The antibody Fv in this study covers a surface of strands and loops where nonpolar side chains and exposed backbone lie among charged residues. The surface belongs to a hypervirulence-associated TUDOR domain-containing protein from Mycobacteriaceae. All structures here are computed, and every effect on binding comes from calculation rather than experiment.

Target: MTASDDFKVGDAVYFNYRSASNLEGRIVGVAKQAKTSATTSYEVMPFKKHIHPGEKVPIHRTGAHLRHRST

Starting design: VH: EVQLVESGGGLVQPGGSLRLSCAASGFTFSKIFIHWVRQAPGKGLEWVGWIYPSSGSTNYADSVKGRFTISADTSKNTAYLQMNSLRAEDTAVYYCARGPDEGSSSAELLFTFLYWGQGTLVTVSS VL: DIQMTQSPSSLSASVGDRVTITCRASQDINDYLAWYQQKPGKAPKLLIYSADNLESGVPSRFSGSGSGTDFTLTISSLQPEDFATYYCQQYYNKPLTFGQGTKVEIK

In silico complex, binder last:
């Protein structure tokens, strides 16, 4: 895993969810700490409330499924 | 009712230290970003930094990095701003602030400032 | 860092006037922009978030517009209680930054 994929609480990220791509969100926690950032599961709170009503938030994503939205 | 109350401001000499407190009530303190924002007399607003209390994660403006430390005590619902190596340009009213409730709001609004304390004045002067 | 530049720095206007304040970001910030009102001796008050969304309890004479780099706060009919300093703030990236402020004085 590259160091450029490290994630912290407060980071803005892009993620895909169901059929939607390039959603924006913010890391608000760690759901399951793992050995690498890629396998660590993060709590991601979506930015825009265009996710369908009733979606369970925050959404869990591993670092492998996240990308930094520029610094 | 959401409330934030700053305390600990006062007069301090350059090079000195001071610790500010931000006592919070009316919300779940551990899972919201608490920000410090300052305003020099007659000047504009400057963001100082934030803490996410449950994780202890922090971030700081470059102007204070290495001199100021933000911490939190979740058992007391209180955030702290430890200011070291104070300079005249640190003279300001210091506010703590937070965005709207995380559970009902979009995450982008966590870095806006809906709730503010009344502020506490720090004067750095010889 | 994203620099926020407000224009004008100050203005004088009469009750009933339409007032326009602009805010320019040094790079594209999408619509991640807030406007605040601050009266002397008080903490700032959030007026507008996401460039054009009015915060609850804020009078409808306040409106915001813009996206990208250019943003505007408009007061459609200035009232005596609108005498204050106004700040824009970007929340696209850290560090969070404010404009230098616009002081609105009633003539």
């Amino acid at each position: 895993m590259t160091a450029s994929d490290d994630f912290k609480v407060g980071d803005a990220v892009y993620f895909n969810y169901r059929s939607a791509s390039n959603l924006e969100g913010r890391i608000v926690g760690v759901a399951k700490q793992a050995k690498t950032s890629a396998t660590t599961s993060y709590e991601v709170m979506p930015f825009k409330k265009h996710i369908h009503p009733g979606e369970k938030v925050p959404i869990h994503r591993t670092g492998a499924h996240l990308r930094h939205r520029s610094t | 009712e959401v409330q934030l109350v700053e305390s600990g401001g006062g007069l301090v000499q350059p090079g000195g230290s001071l610790r500010l407190s931000c006592a919070a009530s009316g919300f779940t303190f551990s899972k919201i970003f608490i920000h410090w924002v300052r305003q020099a007399p007659g000047k504009g607003l400057e963001w100082v930094g934030w803490i996410y209390p449950s994780s202890g994660s922090t971030n700081y403006a470059d102007s204070v990095k290495g001199r100021f430390t933000i911490s939190a005590d979740t058992s007391k619902n209180t955030a702290y701003l430890q200011m070291n190596s104070l300079r005249a340009e640190d003279t300001a009213v210091y506010y703590c602030a937070r965005g709207p409730d995380e559970g009902s709001s979009s995450a982008e609004l966590l870095f806006t400032f809906l709730y503010w304390g009344q502020g506490t004045l720090v004067t750095v002067s010889s | 860092d994203i620099q926020m530049t407000q224009s004008p720095s100050s203005l004088s206007a009469s009750v009933g006037d339409r007032v326009t304040i602009t805010c320019r970001a040094s790079q594209d910030i999408n619509d991640y922009l807030a406007w605040y009102q601050q009266k002397p001796g008080k903490a700032p008050k959030l007026l507008i978030y996401s460039a054009d969304n009015l915060e609850s309890g804020v009078p409808s004479r306040f409106s915001g517009s813009g996206s990208g780099t250019d943003f505007t706060l408009t007061i459609s009919s200035l009232q005596p209680e609108d005498f204050a300093t106004y700040y824009c703030q970007q929340y696209y990236n850290k560090p969070l930054t404010f404009g230098q402020g616009t002081k609105v004085e009633i003539k």

Numbering runs sequentially along each chain. Antibody residues are marked VH or VL, and unmarked residues are the target's. At the outset, VH Phe33, Trp50, Tyr52 and Ser57 gather around Val9, Gly10 and Val28. CDR-H3 reaches Arg26, Met45 and Phe47, while VL meets Glu24, Phe47, Arg69 and Thr71. Each candidate is made from, and compared with, the best design so far, called the working design.

## Candidate 1

With VH S57L, E102F and A107Q, the modelled interface deteriorates sharply. In CDR-H2, VH Ser57 had hydrogen-bonded to the Val9 backbone, which a leucine side chain cannot do. In CDR-H3, VH Glu102 had grazed Val28 and VH Ala107 had rested on Met45. No reliable pose emerges, so the new contacts are unknown.

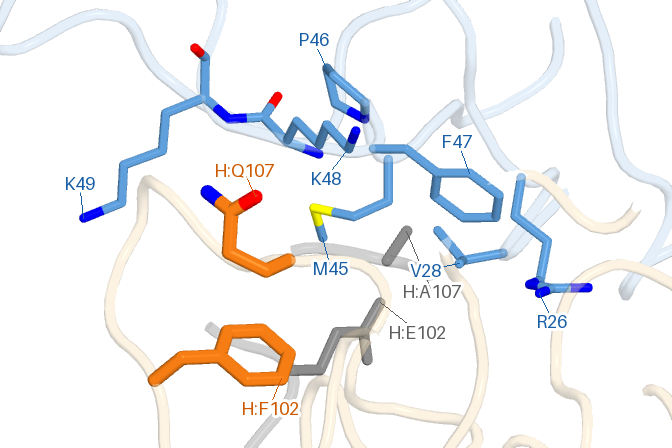
VH A107Q and E102F near Val28, Met45 and Phe47, with old side chains in gray, new ones in orange and target residues in blue. Only one of the repeated predictions is pictured each time, with dashes for its possible hydrogen bonds; the text counts only contacts that most of the models share.

## Candidate 2

VH F33Y and Y52N are predicted to weaken binding greatly. VH Phe33 in CDR-H1 had lain against Val9, Gly10 and Arg26, and VH Tyr52 in CDR-H2 against Val9 and Val28, hydrogen-bonding to the latter's backbone. The complex cannot be placed with confidence. Adding a hydroxyl to one ring and removing the other may spoil this largely nonpolar fit.

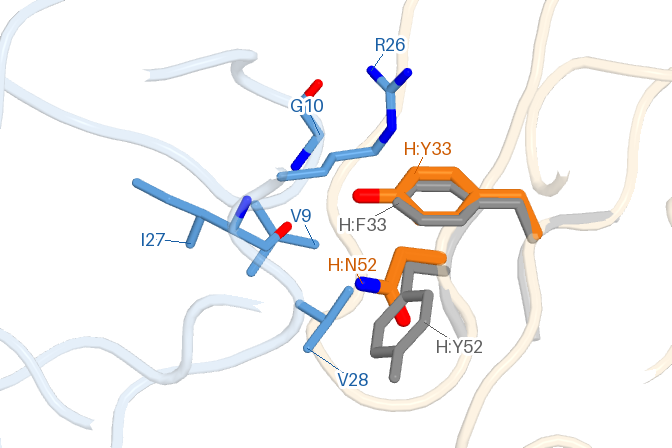
VH F33Y and Y52N laid onto the earlier pose, beside Val9, Gly10 and Val28.

## Candidate 3

The modelled interface deteriorates under VH F33N and VL Y92N. VH Asn33 only brushes Val9, apparently too small and polar to replace the ring. In CDR-L3, VL Asn92 gives up tyrosine's packing and backbone hydrogen bond with Arg69, bonding through its backbone to Arg26 instead. The Fv shifts, and CDR-H3 loses packing on Met45 and Phe47.

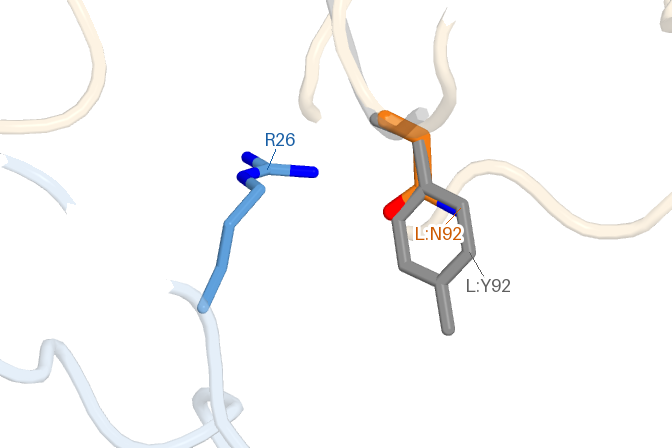
VL Y92N near Arg26, with the old binder laid onto the new pose.

## Candidate 4

A large predicted weakening of binding follows VH S57W and L110Q. Tryptophan puts a bulky ring where serine bonded to the Val9 backbone, and glutamine replaces a CDR-H3 leucine that had lightly touched Arg26 and Val28. With no dependable pose, either mutation could be responsible.

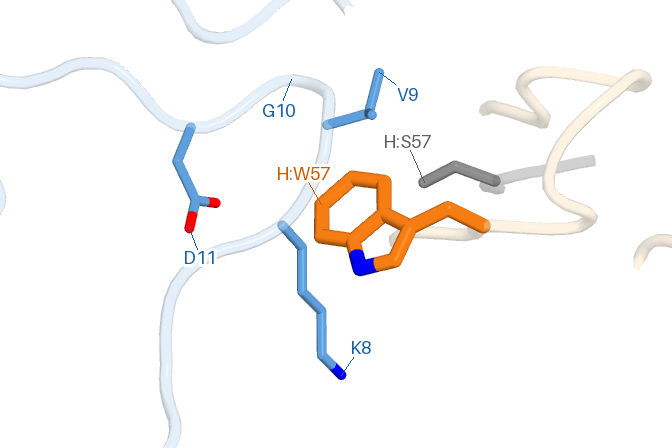
VH S57W beside Lys8, Val9, Gly10 and Asp11.

## Candidate 5

Combining VH S57L and S106W with VL Y91F and Y92W makes the modelled interface deteriorate severely. VH Ser106 in CDR-H3 had no stable contact, and VL Tyr91 in CDR-L3 only skimmed Arg26 and Arg69. The other mutations replace established partners of Val9 and Arg69, making them likelier causes, though the pose is too uncertain to tell.

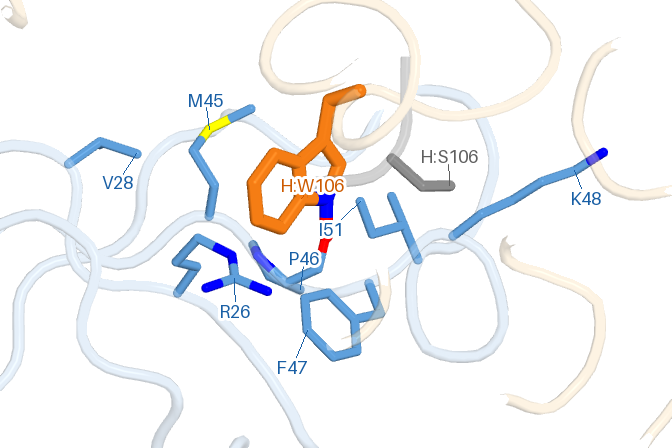
VH S106W near Met45, Pro46, Phe47 and Lys48.

## Candidate 6

VH F33I and L110F with VL Y32W leave predicted binding essentially unchanged. VH Ile33 keeps only Val9 among the ring's former partners, and VH Phe110 merely grazes Val28. In CDR-L1, VL Trp32 gives up tyrosine's hydrogen bond to Glu24 but spreads over Arg26, Met45 and Phe47, bonding to the Phe47 backbone. Gains and losses seem to cancel, and the starting design remains the working design.

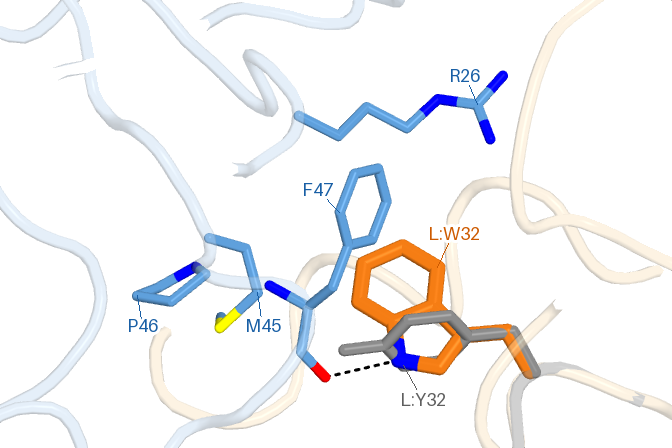
VL Y32W beside Arg26, Met45 and Phe47, with the old binder laid onto the new pose.

## Candidate 7

With VH F29I, S104Y and L109F, the modelled interface improves. None of these positions, the first in CDR-H1 and the others in CDR-H3, steadily touches the target before or after. The gains are nearby: VH Ser106 packs against Lys48, and VH Glu108 hydrogen-bonds to its backbone. The new side chains may act by reshaping CDR-H3. All three are carried forward.

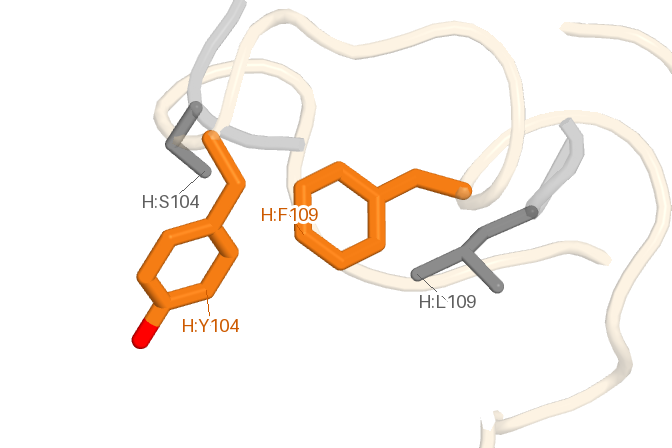
VH S104Y and L109F, with no target residue close enough to be drawn.

## Candidate 8

VH I34M and E102M are predicted to weaken binding. VH residue 34, in CDR-H1, stays away from the target, while VH Met102 gains only a glancing contact with Val28. Across the interface, VL Tyr32 stops packing on Glu24. These small differences do not clearly explain the result.

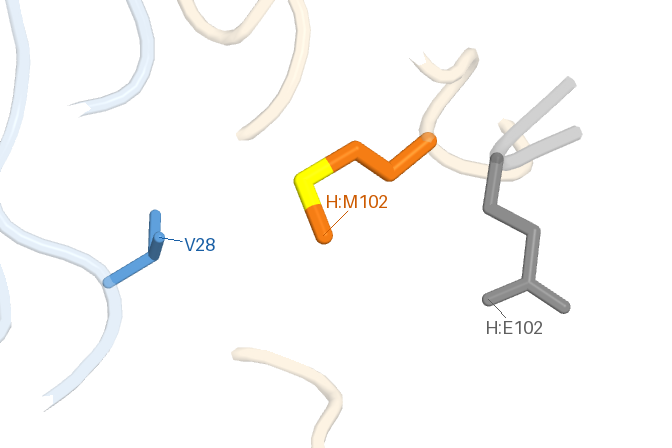
VH E102M near Val28.

## Candidate 9

The modelled interface deteriorates drastically with VH F33Y and VL N30D and Y92D. VL Asn30 in CDR-L1 had hydrogen-bonded to Glu24, which an aspartate would probably repel. The candidate also removes the VL ring lying on Arg69 and again adds a hydroxyl to the VH ring at Val9 and Gly10. No credible pose is available to separate these effects.

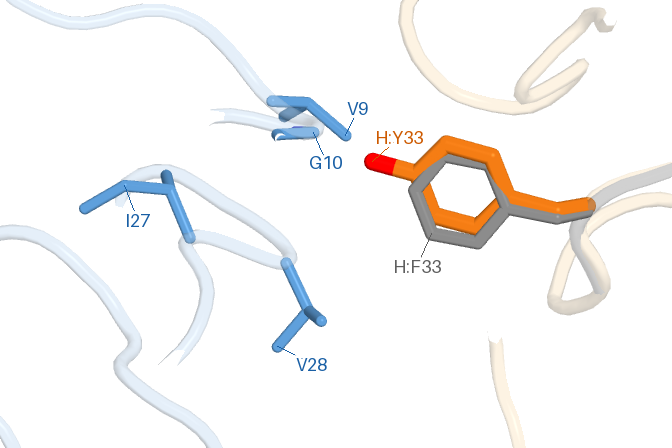
VH F33Y laid onto the earlier pose, beside Val9, Gly10 and Val28.

## Candidate 10

Together, VH I34M, T58W, E102M and E108S are predicted to strengthen binding. VH Ser108 gives up glutamate's contacts with Phe47 and Lys48, VH Met102 brushes Lys49, and neither VH Met34 nor VH Trp58 in CDR-H2 holds a target contact. The pose shifts, however, so that VH Tyr104 reaches Val57, the VH Phe109 backbone bonds to Arg26, and VH Phe33 packs on Arg26.

Since the two methionines alone were unfavorable, the gain depends on adding T58W, E108S or both, perhaps because the CDR-H3 rings can then settle onto the target. All four mutations enter the working design.

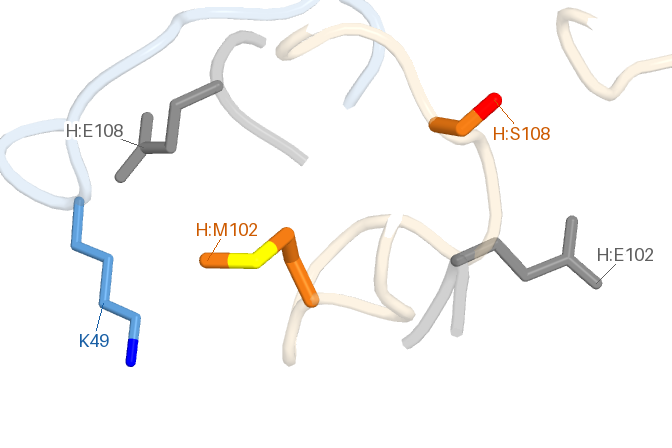
VH E108S and E102M near Lys49, with the old binder laid onto the new pose.

## Candidate 11

After VH S57Y, S105V and F111E, the modelled interface deteriorates. VH Tyr57 covers Val9 and Gly10 but lacks serine's hydrogen bond. In CDR-H3, VH Val105 loses a faint contact with Met45, and VH Glu111 exchanges ring packing on Arg26 for a salt bridge. The pose moves, separating VH Trp50 from Gly10 and VH Tyr104 from Val57. Charge pairing, which carries a cost in displaced water, apparently fails to repay these losses.

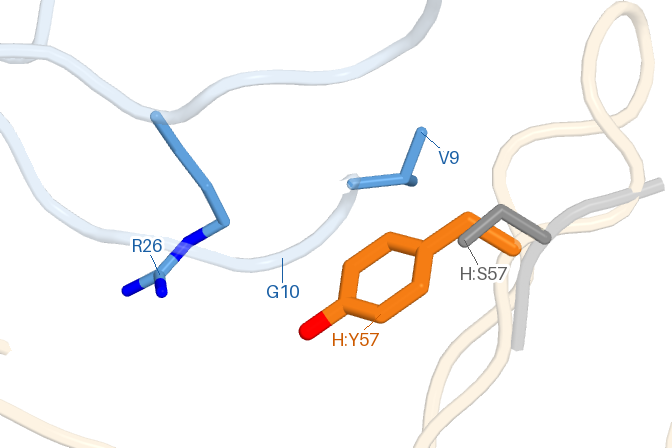
VH S57Y beside Val9, Gly10 and Arg26, with the old binder laid onto the new pose.

## Candidate 12

Predicted binding weakens steeply with VH W50L and S105M. VH Trp50 in CDR-H2 had covered Gly10, whose lack of a side chain lets a flat ring approach the backbone. Leucine may be a poor substitute, or methionine may crowd the spot where VH Ser105 brushed Met45. The model finds no trustworthy pose.

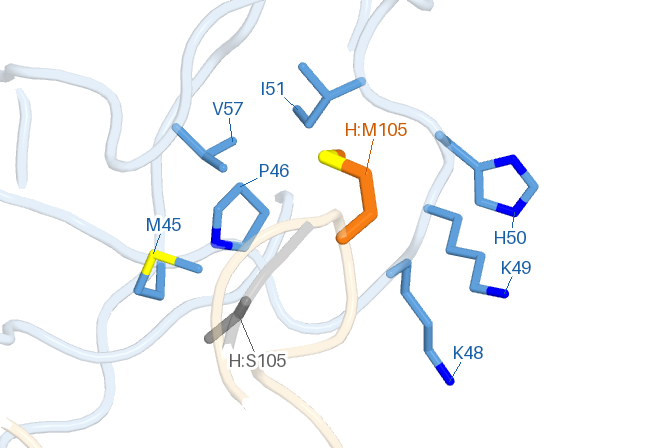
VH S105M laid onto the earlier pose, near Met45, Lys48 and Lys49.

## Candidate 13

VH W50F and F109L with VL D31N cause the modelled interface to deteriorate, and the pose shifts. The smaller VH Phe50 only skims Val9 and Gly10. VH Leu109 loses phenylalanine's packing on Met45, Pro46 and Phe47, along with the backbone bond to Arg26. In CDR-L1, neutral VL Asn31 cannot keep aspartate's salt bridge to Lys48. Each loss plausibly contributes.

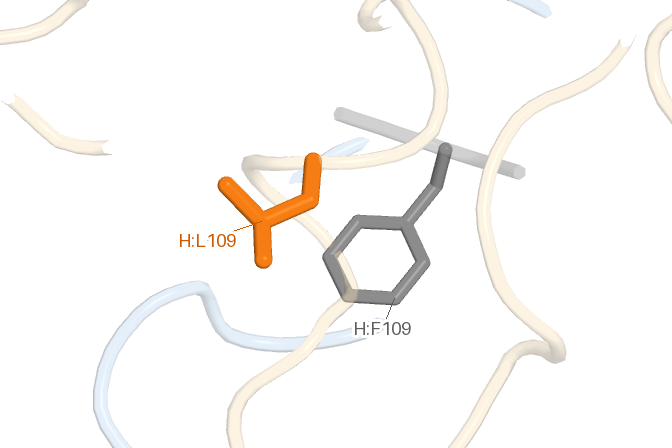
VH F109L, with the old binder laid onto the new pose and no target residue close enough to be drawn.

## Candidate 14

VH Y52R, Y104H and S105R are predicted to weaken binding markedly. VH Arg52 bonds to the Val28 backbone and pairs with Glu43, but abandons the packing on Val9 and Val28. VH Tyr104 had lain along Met45, Lys49 and Val57 and bonded to the Pro46 and Lys48 backbones. In the shifted pose, neither VH His104 nor VH Arg105 engages the target. Lost aromatic packing again seems to outweigh a new salt bridge.

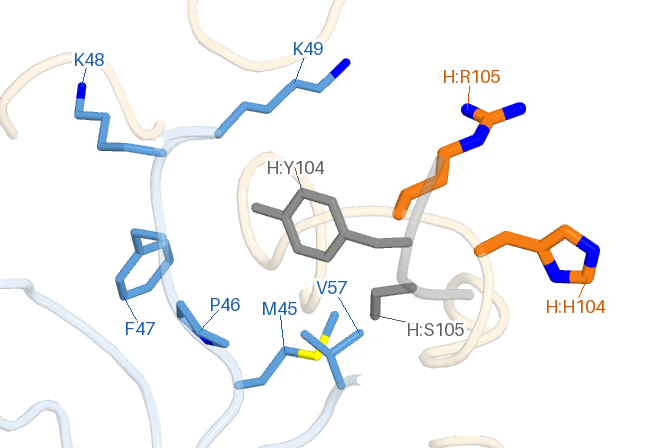
VH Y104H and S105R near Met45, Pro46, Lys49 and Val57.

## Candidate 15

The modelled interface deteriorates heavily when VH L110F joins VL Y32H and Y92K, and no convincing pose remains. VH Leu110 and VL Tyr32 had both packed on Phe47, with the tyrosine also hydrogen-bonding to Glu24 and Arg69. The shorter histidine may not span these partners, and VL Lys92 would bring positive charge toward Arg69.

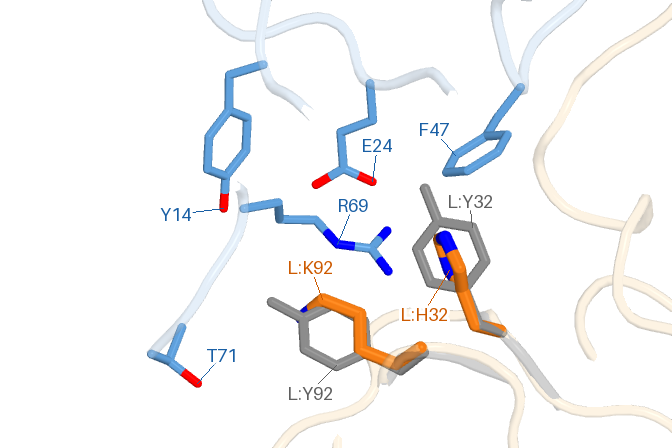
VL Y92K and Y32H laid onto the earlier pose, near Glu24, Phe47 and Arg69.

## Candidate 16

With VH T112I and VL K94S, binding is predicted to strengthen. These positions, in CDR-H3 and CDR-L3 respectively, make no steady target contact in either form. Elsewhere, VH Tyr52 recovers its hydrogen bond to the Val28 backbone. An indirect effect on loop positioning is possible, but the contacts do not show how. Both mutations join the working design.

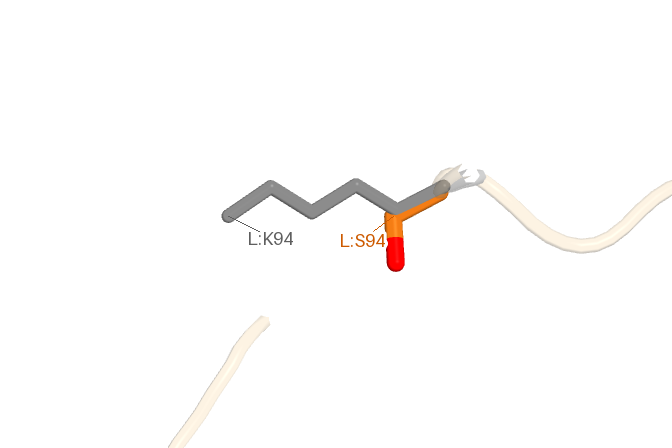
VL K94S, with no target residue close enough to be drawn.

## Candidate 17

VH L110I and VL Y92A bring a large deterioration in the modelled interface. VH Ile110, a differently branched isomer of leucine, no longer packs on Phe47. VL Ala92 makes only fleeting contacts where tyrosine had packed and bonded with Arg69. The Fv shifts, breaking the VH Ser57 bond to Val9 and pulling VH Tyr104 off Met45, so local losses appear to spread across the site.

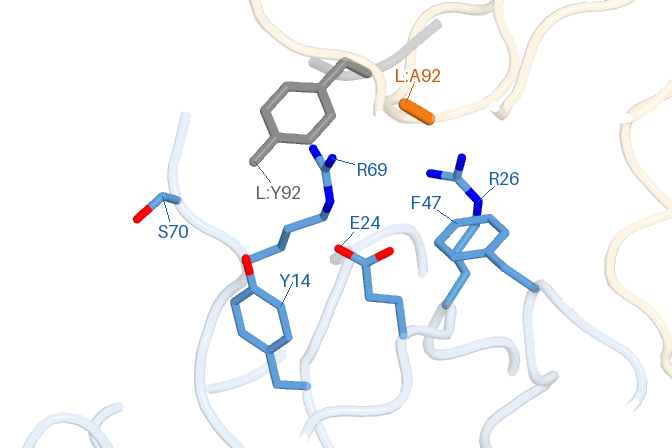
VL Y92A near Arg26, Phe47 and Arg69.

## Candidate 18

Binding is predicted to weaken substantially with VH Y104F and F109I plus VL Y91I and N93D. The VH mutations remove the hydroxyl that probably bonded to the Pro46 backbone and the ring lying on Arg26, Met45 and Phe47. In CDR-L3, VL Tyr91 had grazed Arg69 and VL Asn93 had rested on Thr71. The pose is unresolved, and no single cause can be assigned.

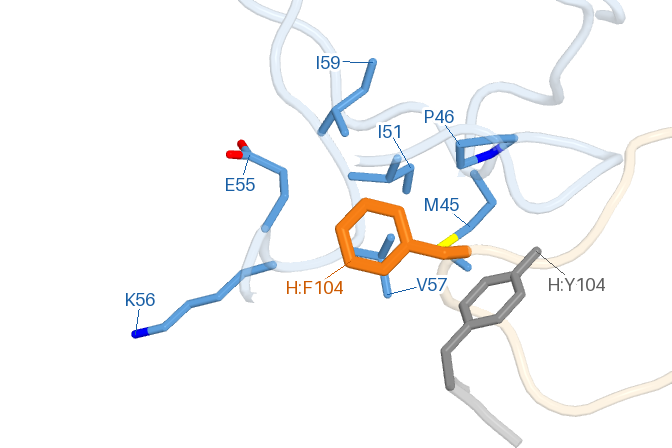
VH Y104F laid onto the earlier pose, near Met45, Pro46 and Val57.

## The final design

Candidate 16 is the best overall, with a confidently modelled interface and predicted binding far stronger than at the start. It carries VH F29I, I34M, T58W, E102M, S104Y, E108S, L109F and T112I, plus VL K94S.

Final design: VH: EVQLVESGGGLVQPGGSLRLSCAASGFTISKIFMHWVRQAPGKGLEWVGWIYPSSGSWNYADSVKGRFTISADTSKNTAYLQMNSLRAEDTAVYYCARGPDMGYSSASFLFIFLYWGQGTLVTVSS VL: DIQMTQSPSSLSASVGDRVTITCRASQDINDYLAWYQQKPGKAPKLLIYSADNLESGVPSRFSGSGSGTDFTLTISSLQPEDFATYYCQQYYNSPLTFGQGTKVEIK

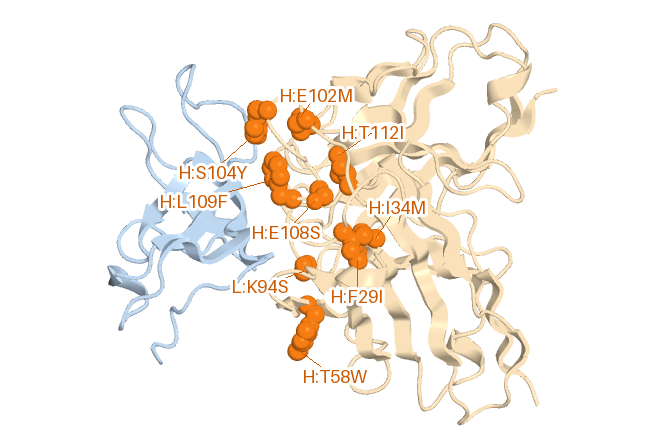
The whole final complex, with the target in pale blue, the binder in pale orange and side chains that differ from the start as orange spheres.

## What the target wants

Around Val9, Gly10 and Val28, the predictions favor broad rings at VH Phe33, Trp50 and Tyr52, with a small hydrogen-bonding side chain at VH Ser57. In CDR-H3, they favor VH Tyr104 along Met45, Lys49 and Val57, VH Phe109 across Arg26, Met45 and Phe47, VH Leu110 on Phe47, and VH Phe111 on Arg26. On the other chain, they favor an aromatic VL residue 32 over Phe47, acidic VL Asp31 opposite Lys48, and VL Tyr92 on Arg69.

The predictions argue against trading ring packing for salt bridges, placing like charges near Glu24 or Arg69, and replacing VH Ser57 or VL Tyr92. Because mutations arrive in groups, these preferences remain inferences. Every improvement comes with new contacts at positions left unchanged, which suggests preserving the anchoring residues while varying the loop positions around them.